Scientist: The target is a bacterial TfoX C-terminal domain-containing protein.

Its sequence is: MKLTEMRNIGKEMANKLHSIGITTPEELQLAGSKEAFLRLRLTHENVCLVHLYALHGAIENLDYNQLPEKTKQELKSFSDQLK

The starting nanobody, numbered sequentially along the chain, is: EVQLVESGGGLVQPGGSLRLSCAASGRTSSDMTMAWYRQAPGKGRELVAGINNKNKIAYADSVKGRFTISRDNAKNTLYLQMNSLRPEDTAVYYCAAGLSPLLGGSGKYSPLWPYWGQGTLVTVSS

Folding the sequences together gives this model.
């Protein structure tokens, strides 16, 4: 199964994930949304909170706009710590 | 430094079973994401199964229902139970491990799997 077959993951996001060594949905699931996001932020300039929501939703099989509010607040708190 | 040593490979008939072990040293296995990869002759290395530092498990579609990954943190050891083996499972099996940048791992220019074992050969043949 390809990364682009996951929810919220298009060709551009899949290419970014490939650049950090994540090439399959299983690898993304193992890395986790926060780990993948941090690695993307360290490698690419335009990685922001919406990308973290997209990654987390992909792992949980939810649209990025349907994440539970508690989950969104946790992810936002994590992202805000990474100045 | 993390070191990984695989064992348990061998020759087995189709339908048979093997259990692979990966002994880790230098870091507690529960702090790491660990995985089994395999590489058949002439092919790229592919993920078989993994378990992350939050105990989430993933399997490649080709092995679901036949292989079981597990980890014994007291022994610092990762396992792969392989049942209903098929000739296409023939490969060198590698243990891989990585640390999250959240746990002190390097994120920039670091691969997902900085640590690899030397591999153990599994041959499934009549």
């Amino acid at each position: 199964m390809k990364l682009t077959e996951m929810r919220n993951i298009g060709k551009e996001m899949a290419n970014k994930l490939h650049s950090i060594g994540i090439t399959t949905p299983e690898e993304l699931q193992l890395a986790g949304s926060k780990e993948a996001f941090l690695r993307l932020r360290l490698t690419h300039e335009n990685v922001c909170l919406v990308h973290l929501y997209a990654l987390h939703g992909a792992i949980e099989n939810l649209d990025y706009n349907q994440l539970p509010e508690k989950t969104k607040q946790e992810l936002k708190s994590f992202s805000d710590q990474l100045k | 430094e993390v070191q990984l040593v695989e064992s348990g490979g061998g020759l087995v008939q189709p339908g048979g079973s093997l259990r692979l072990s990966c002994a880790a040293s230098g870091r507690t296995s529960s702090d790491m994401t660990m995985a089994w990869y395999r590489q058949a002759p002439g092919k790229g290395r592919e993920l078989v199964a993994g378990i992350n530092n939050k105990n989430k498990i993933a399997y490649a579609d080709s092995v679901k229902g036949r292989f079981t990954i597990s980890r014994d943190n007291a022994k610092n050891t990762l396992y792969l139970q392989m049942n209903s083996l098929r000739p296409e499972d023939t490969a060198v099996y590698y243990c891989a491990a990585g640390l999250s940048p959240l746990l002190g791992g390097s994120g920039k220019y670091s691969p997902l799997w900085p640590y690899w074992g030397q591999g153990t050969l599994v041959t499934v043949s009549s």

All structures and outcomes here are computed predictions, and none is measured.

What happens with the nanobody mutations p.Tyr59Arg, p.Gly107Tyr and p.Leu112Ser?

Colleague: Tyr59 in CDR2 brushes target Glu26. In CDR3, Gly107 has no steady partner, while Leu112 grazes target Ile20, Gly21, Ile22, Glu27, Ala31 and Arg39. Predicted affinity falls. No reliable binding pose emerges, so new contacts are unknown. Serine may suit that partly hydrophobic patch poorly, but the three effects cannot be separated.

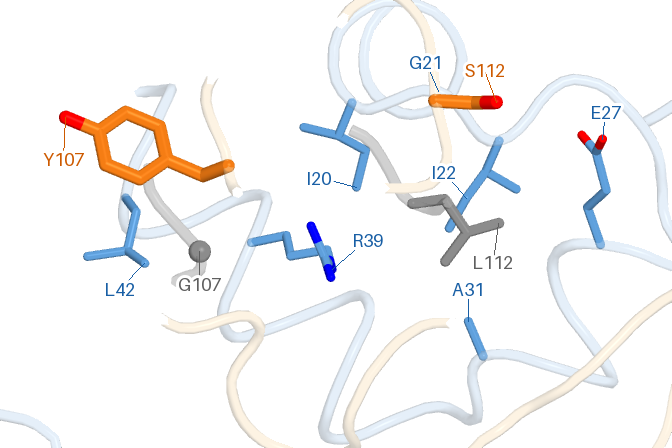
Mutations p.Leu112Ser and p.Gly107Tyr overlaid on the earlier pose near target Ile20, Ile22 and Leu42, with old side chains gray, new ones orange and target residues blue. Throughout, dashed lines are the polar contacts of just the one model drawn; a bond that most other predictions lack is treated as absent in the text.

Scientist: The starting design remains the current lead, then. What about p.Ala58Asp?

Colleague: Ala58 in CDR2 rests against Glu26 and Leu30 on a target helix. The predicted effect is negative. The variant cannot be placed with confidence, but aspartate probably crowds the site and brings negative charge beside the glutamate.

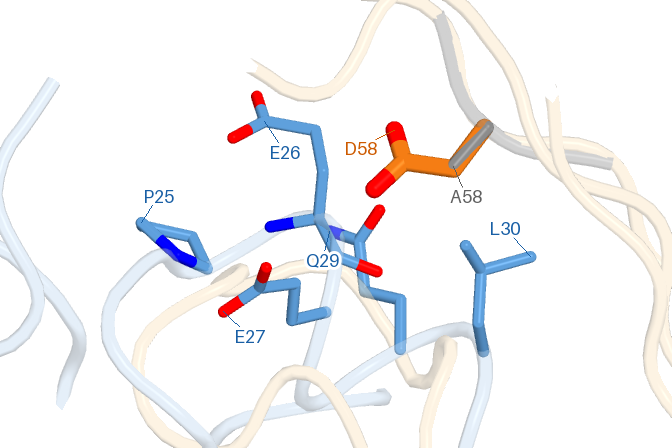
Mutation p.Ala58Asp overlaid on the earlier pose near target Glu26 and Leu30.

Scientist: And p.Lys56Ile, p.Gly107Phe and p.Pro111Gln?

Colleague: Lys56 in CDR2 skims target Gln29, Leu30, Ile59 and Glu60. In CDR3, Gly107 lacks a stable contact and Pro111 just reaches target Arg39. This is a poorer predicted binder. Its position is uncertain and the light original contacts explain little, though losing proline might loosen the loop.

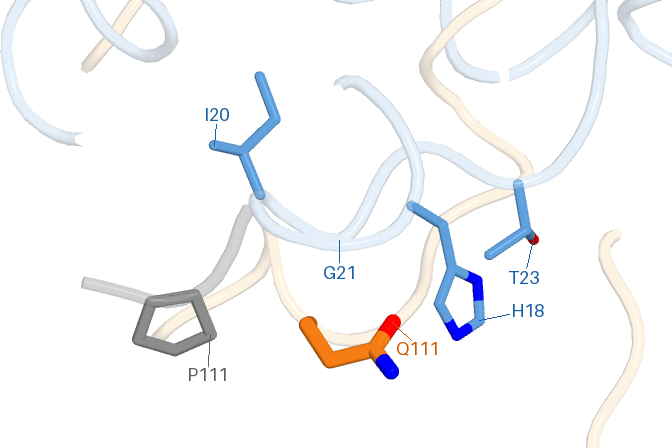
Mutation p.Pro111Gln overlaid on the earlier pose, with target His18, Ile20 and Thr23.

Scientist: How do p.Ala58Asn, p.Lys108Arg and p.Ser110Pro fare?

Colleague: Ala58 sits against target Glu26 and Leu30. In CDR3, Lys108 brushes target Leu42, and Ser110 makes a backbone hydrogen bond to target Arg39. The combination is expected to reduce affinity, and it yields no dependable pose. Asparagine may be too large, or proline may bend the backbone away from that bond.

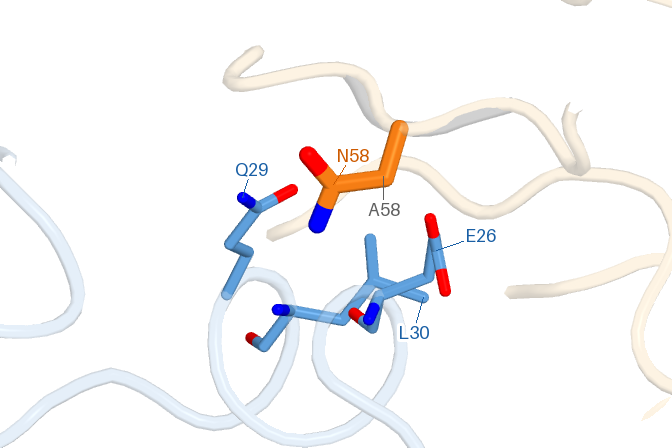
Mutation p.Ala58Asn overlaid on the earlier pose beside target Glu26, Gln29 and Leu30.

Scientist: What about p.Ala58Lys, p.Ser100Gly and p.Ser106Asn?

Colleague: Ala58 again starts against target Glu26 and Leu30. In CDR3, Ser100 grazes target Glu35 and Ser106 has no regular partner. Predicted affinity falls, with the new contacts unresolved. Lysine could in principle pair with target Glu26, but its bulk, or the other mutations, may outweigh any attraction.

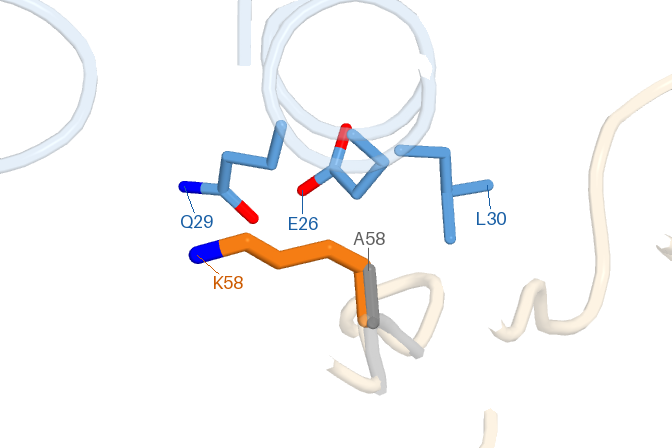
Mutation p.Ala58Lys overlaid on the earlier pose near target Glu26 and Leu30.

Scientist: What does p.Leu112Trp do alone?

Colleague: Leu112 lightly touches the target loop from Ile20 to Ile22 and the neighbouring helical residues. The predicted effect is negative. There is no trustworthy pose to inspect, but tryptophan is also hydrophobic, so its size or shape is the likelier problem.

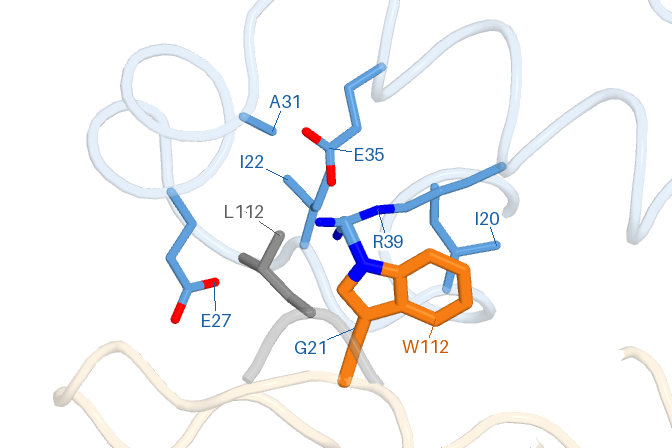
Mutation p.Leu112Trp with target Ile20, Ile22, Ala31 and Arg39.

Scientist: And p.Ser100Gly, p.Lys108Tyr and p.Ser110Pro?

Colleague: Ser100 and Lys108 brush target Glu35 and Leu42 respectively, and Ser110 has its backbone bond to target Arg39. The result is a poorer predicted binder with no settled orientation. Glycine adds backbone freedom while proline restricts it, so either could alter the shape of CDR3.

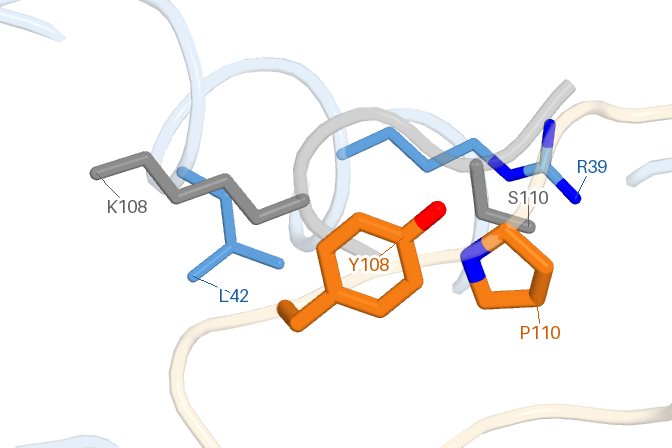
Mutations p.Ser110Pro and p.Lys108Tyr with target Arg39 and Leu42.

Scientist: What comes of p.Asn52Met, p.Ala58Tyr and p.Pro101Arg?

Colleague: Asn52 in CDR2 lies against target Leu30 and hydrogen-bonds to its backbone. Ala58 meets target Glu26 and Leu30, and Pro101 in CDR3 leans on target Glu35. These mutations are expected to reduce affinity. The geometry is unclear, but methionine cannot reproduce asparagine's side-chain hydrogen bonding, and tyrosine may overfill alanine's space.

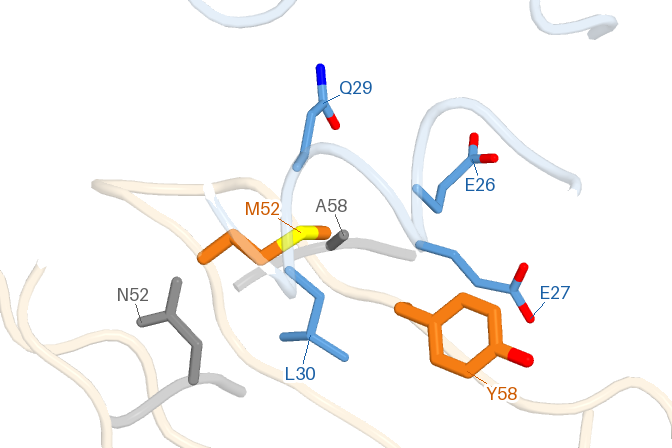
Mutations p.Ala58Tyr and p.Asn52Met with target Glu26, Gln29 and Leu30.

Scientist: How about p.Leu99Pro, p.Pro101Leu and p.Leu102Ile?

Colleague: All lie in CDR3, facing a target helix. Leu99 grazes target Glu35, Pro101 rests on it, and Leu102 brushes both it and target Leu38. Predicted affinity rises sharply, making this the current lead.

The Pro99 backbone now hydrogen-bonds to target Arg39, and the backbones of Leu101 and Ile102 both bond to target Glu35. Leu101 nestles against target Leu38 and Arg39, and Ile102 against target Lys34, Glu35 and Phe78. Further along the nanobody, the unchanged Leu112 gains a backbone-to-backbone bond with target Ile20 and closer contact with target Ile22 and Ala31.

Replacing proline at 101 frees a backbone NH to donate a hydrogen bond, while proline at 99 may brace the loop. Both are plausible reasons, but the gain belongs to the three mutations together.

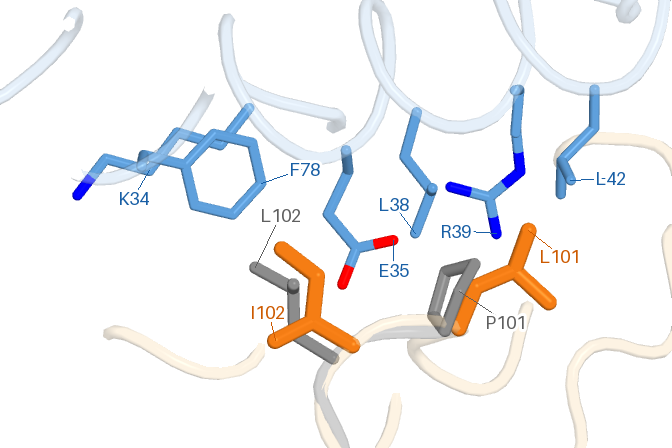
Mutations p.Leu102Ile and p.Pro101Leu with target Lys34, Glu35, Leu38, Arg39 and Phe78.

Scientist: With those three carried forward, what does p.Ser100Gly do?

Colleague: In the current lead, Ser100 hydrogen-bonds to target Glu35. Predicted affinity falls steeply, and no convincing pose remains. Glycine removes the hydroxyl and makes the backbone more flexible, which could also disturb the bonds made by its neighbours.

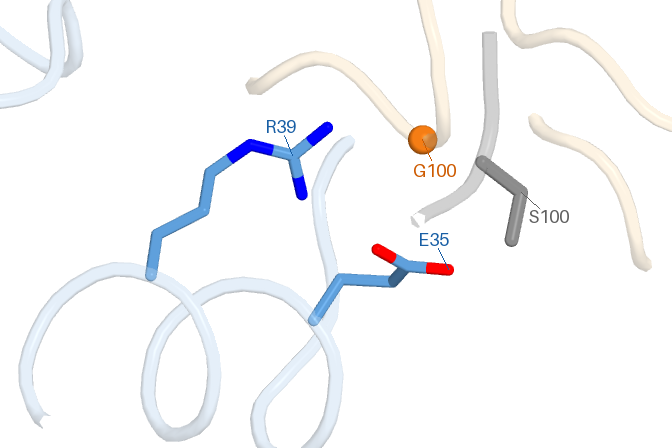
Mutation p.Ser100Gly overlaid on the earlier pose near target Glu35 and Arg39.

Scientist: What about a step combining p.Gly107Lys, p.Tyr109Phe and p.Leu112Ala?

Colleague: Gly107 still has no steady contact, and Tyr109, also in CDR3, skims target Thr43. Leu112 bonds to the backbone of target Ile20 and fits against target Ile22, Glu27 and Ala31. This is a much poorer predicted binder, and its contacts cannot be assigned. Alanine may leave leucine's space unfilled, although this step does not isolate it.

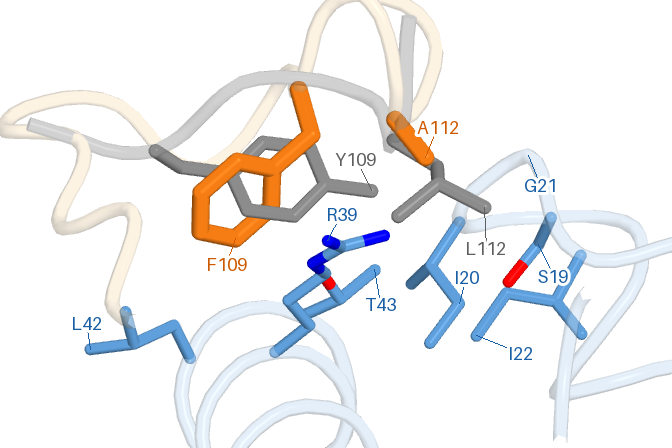
Mutations p.Leu112Ala and p.Tyr109Phe with target Ile20, Ile22 and Thr43.

Scientist: And p.Ile102Pro?

Colleague: Ile102 touches target Lys34, Glu35 and Phe78, with a backbone bond to that glutamate. The predicted effect is strongly negative. Without a reliable pose the reason is an inference, but proline has no backbone NH to donate and offers less hydrophobic reach.

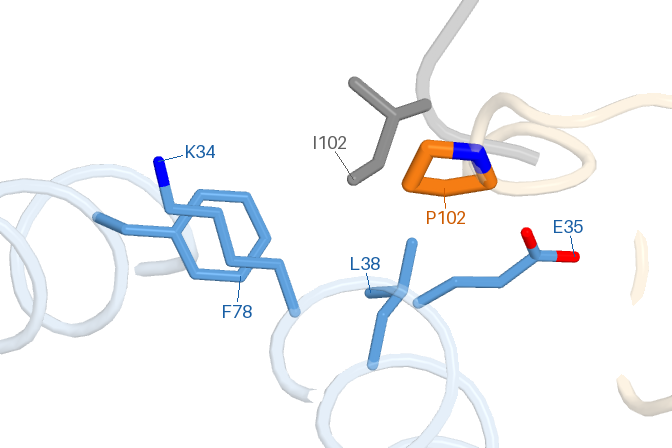
Mutation p.Ile102Pro with target Lys34, Glu35, Leu38 and Phe78.

Scientist: What happens with p.Gly50Trp?

Colleague: Gly50 in CDR2 only just meets target Leu30. The mutation is expected to reduce affinity greatly, and the nanobody finds no clear placement. There is probably too little room for an indole ring between the two surfaces.

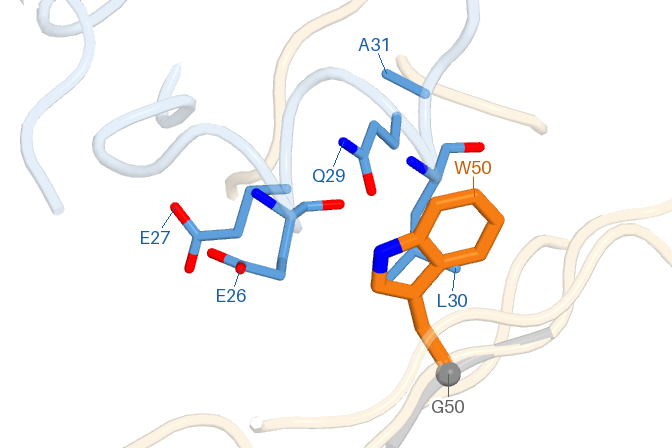
Mutation p.Gly50Trp overlaid on the earlier pose near target Glu27, Leu30 and Ala31.

Scientist: How does p.Asn52Asp fare?

Colleague: Asn52 contacts target Leu30 and bonds to its backbone. Predicted affinity falls a long way, leaving the pose undetermined. Aspartate is nearly the same size, but it is charged and lacks the amide NH2. That suggests the site needs a donor for the target's backbone carbonyl.

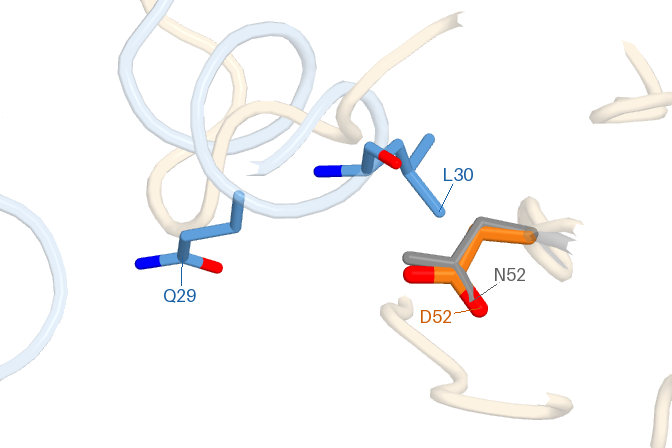
Mutation p.Asn52Asp overlaid on the earlier pose beside target Gln29 and Leu30.

Scientist: And p.Ala58Tyr, p.Leu101Tyr and p.Leu112Val?

Colleague: Ala58 meets target Glu26 and Leu30. Leu101 covers target Leu38 and Arg39, Leu112 covers target Ile22, Glu27 and Ala31, and both leucines make backbone bonds. The variant is a far poorer predicted binder, with no dependable contacts to examine. The tyrosines may be too bulky or valine too short, but the loss cannot be divided among them.

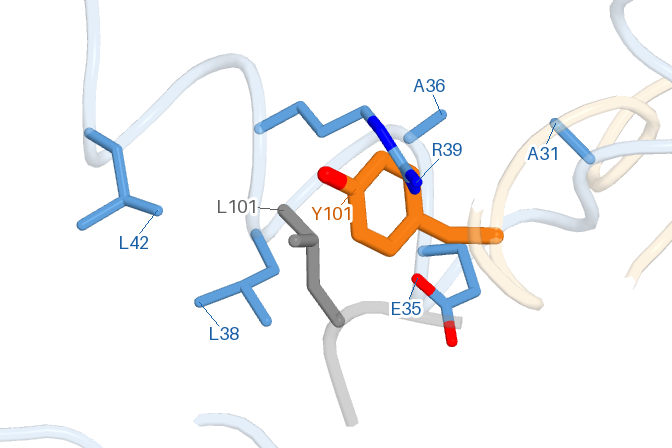
Mutation p.Leu101Tyr overlaid on the earlier pose near target Glu35, Leu38 and Arg39.

Scientist: What about p.Ser100Gly, p.Ile102Leu and p.Trp113Tyr?

Colleague: Ser100 and Ile102 both bond to target Glu35, with Ile102 also against target Lys34 and Phe78. Trp113 in CDR3 brushes target Glu27 and Leu30. The predicted effect is heavily negative and the arrangement uncertain. Since p.Ser100Gly alone causes a large loss, this step says little about the other two.

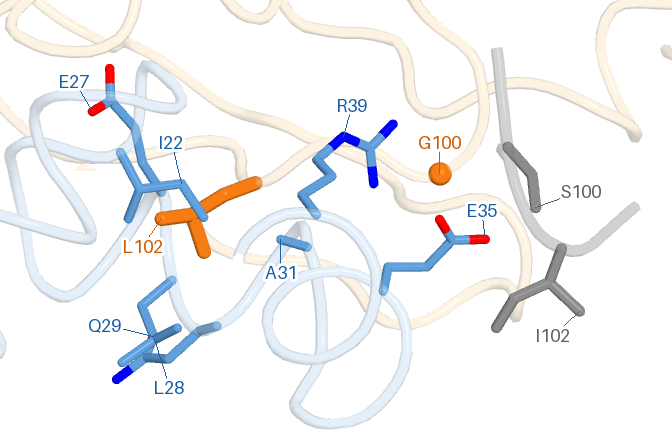
Mutations p.Ile102Leu and p.Ser100Gly overlaid on the earlier pose, with target Ala31, Glu35 and Arg39.

Scientist: What does p.Gly50Glu do?

Colleague: Gly50 has just its glancing contact with target Leu30. Predicted affinity falls sharply, without a credible pose. Repulsion from target Glu26 and Glu27 might contribute, but neutral tryptophan also loses here, so lack of space is the simpler inference.

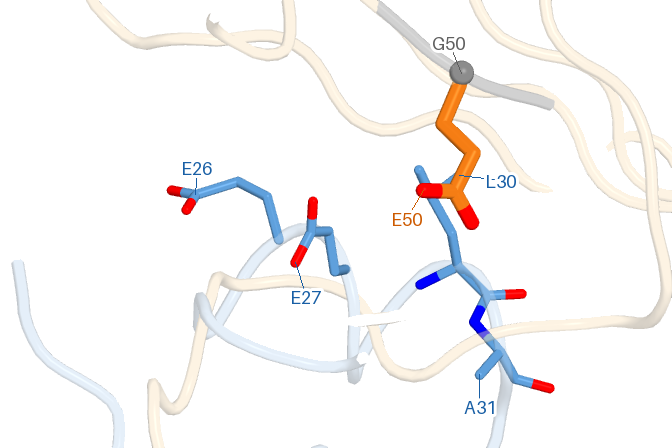
Mutation p.Gly50Glu overlaid on the earlier pose near target Glu26, Glu27 and Leu30.

Scientist: How about p.Asn52Asp, p.Leu101Pro and p.Ile102Pro?

Colleague: Asn52 bonds to the backbone of target Leu30, while Leu101 and Ile102 lie along the target helix and bond to its Glu35. The set is expected to reduce affinity substantially. New contacts cannot be read, but each mutation removes a hydrogen-bond donor, and those at 52 and 102 are each very costly alone.

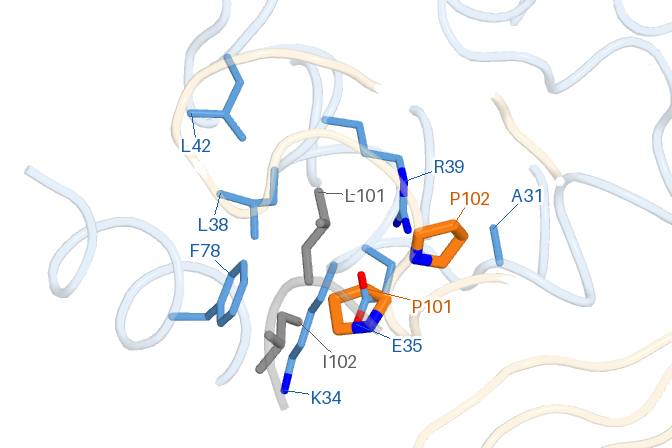
Mutations p.Ile102Pro and p.Leu101Pro overlaid on the earlier pose near target Glu35, Leu38 and Phe78.

Scientist: And p.Lys54Leu?

Colleague: Lys54 in CDR2 sits close to target Lys34, which is also positively charged. The variant is a better predicted binder and becomes the current lead. Leu54 makes no lasting target contact, so the likely benefit is relief of charge repulsion. Elsewhere, nanobody Lys108 and Ser110 settle against target Leu42, and Ser110 hydrogen-bonds to target Thr43. The contacts do not show how the mutation brings this about.

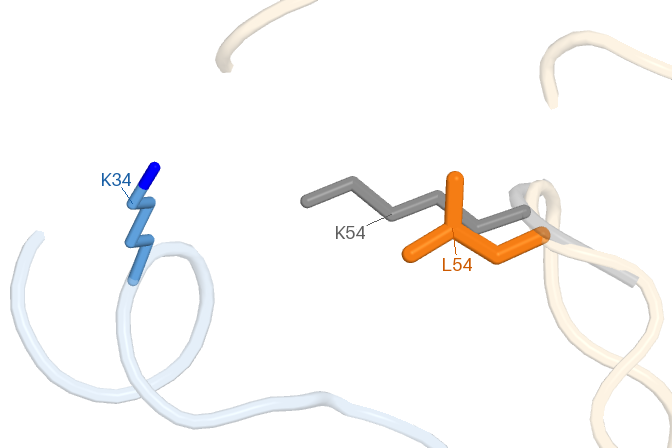
Mutation p.Lys54Leu with target Lys34.

Scientist: Which design ranks highest overall?

Colleague: The one carrying p.Lys54Leu, p.Leu99Pro, p.Pro101Leu and p.Leu102Ile. It is a far better predicted binder than the starting design, and its interface is modelled with moderate confidence.

Its sequence is: EVQLVESGGGLVQPGGSLRLSCAASGRTSSDMTMAWYRQAPGKGRELVAGINNLNKIAYADSVKGRFTISRDNAKNTLYLQMNSLRPEDTAVYYCAAGPSLILGGSGKYSPLWPYWGQGTLVTVSS

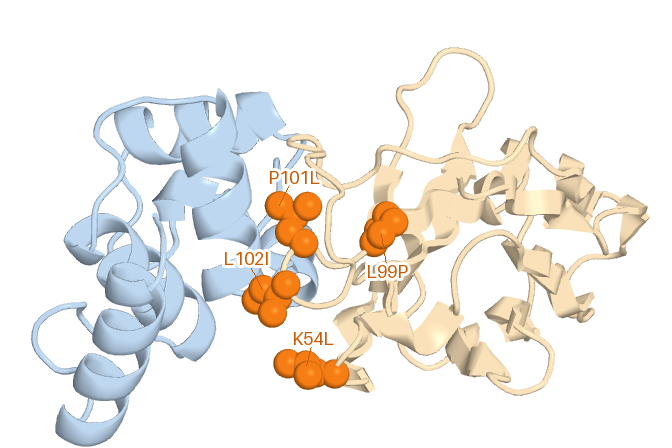
The whole final complex, with the target pale blue, the nanobody pale orange and the side chains that differ from the start as orange spheres.

Scientist: So what does this target want from a binder?

Colleague: The predictions favor a CDR3 that combines hydrogen bonds with aliphatic packing along the target helix bearing Glu35 and Arg39. On the nanobody, that means serine at 100, together with proline at 99, leucine at 101 and isoleucine at 102, which are supported as a set. Leucine at 112 suits the patch around target Ile22 and Ala31, while Lys108 and Ser110 extend the interface to target Leu42 and Thr43.

Around target Leu30, they favor a close fit, with glycine at nanobody position 50, an amide donor at 52 and a small alanine at 58. Nanobody Thr33 and Leu47 also rest on that leucine, and nanobody Tyr37 bonds to target Glu27, though none of these is varied. Neutral leucine is preferred to lysine at 54, near target Lys34. Nanobody Asp61 still lies near the like-charged target Glu26, and the effect of changing it is untested.

The predictions argue against added bulk at nanobody positions 50 and 58, aspartate at 52, glycine at 100 and proline where the backbone bonds to target Glu35. At 112 they disfavor tryptophan and, less certainly, side chains smaller than leucine.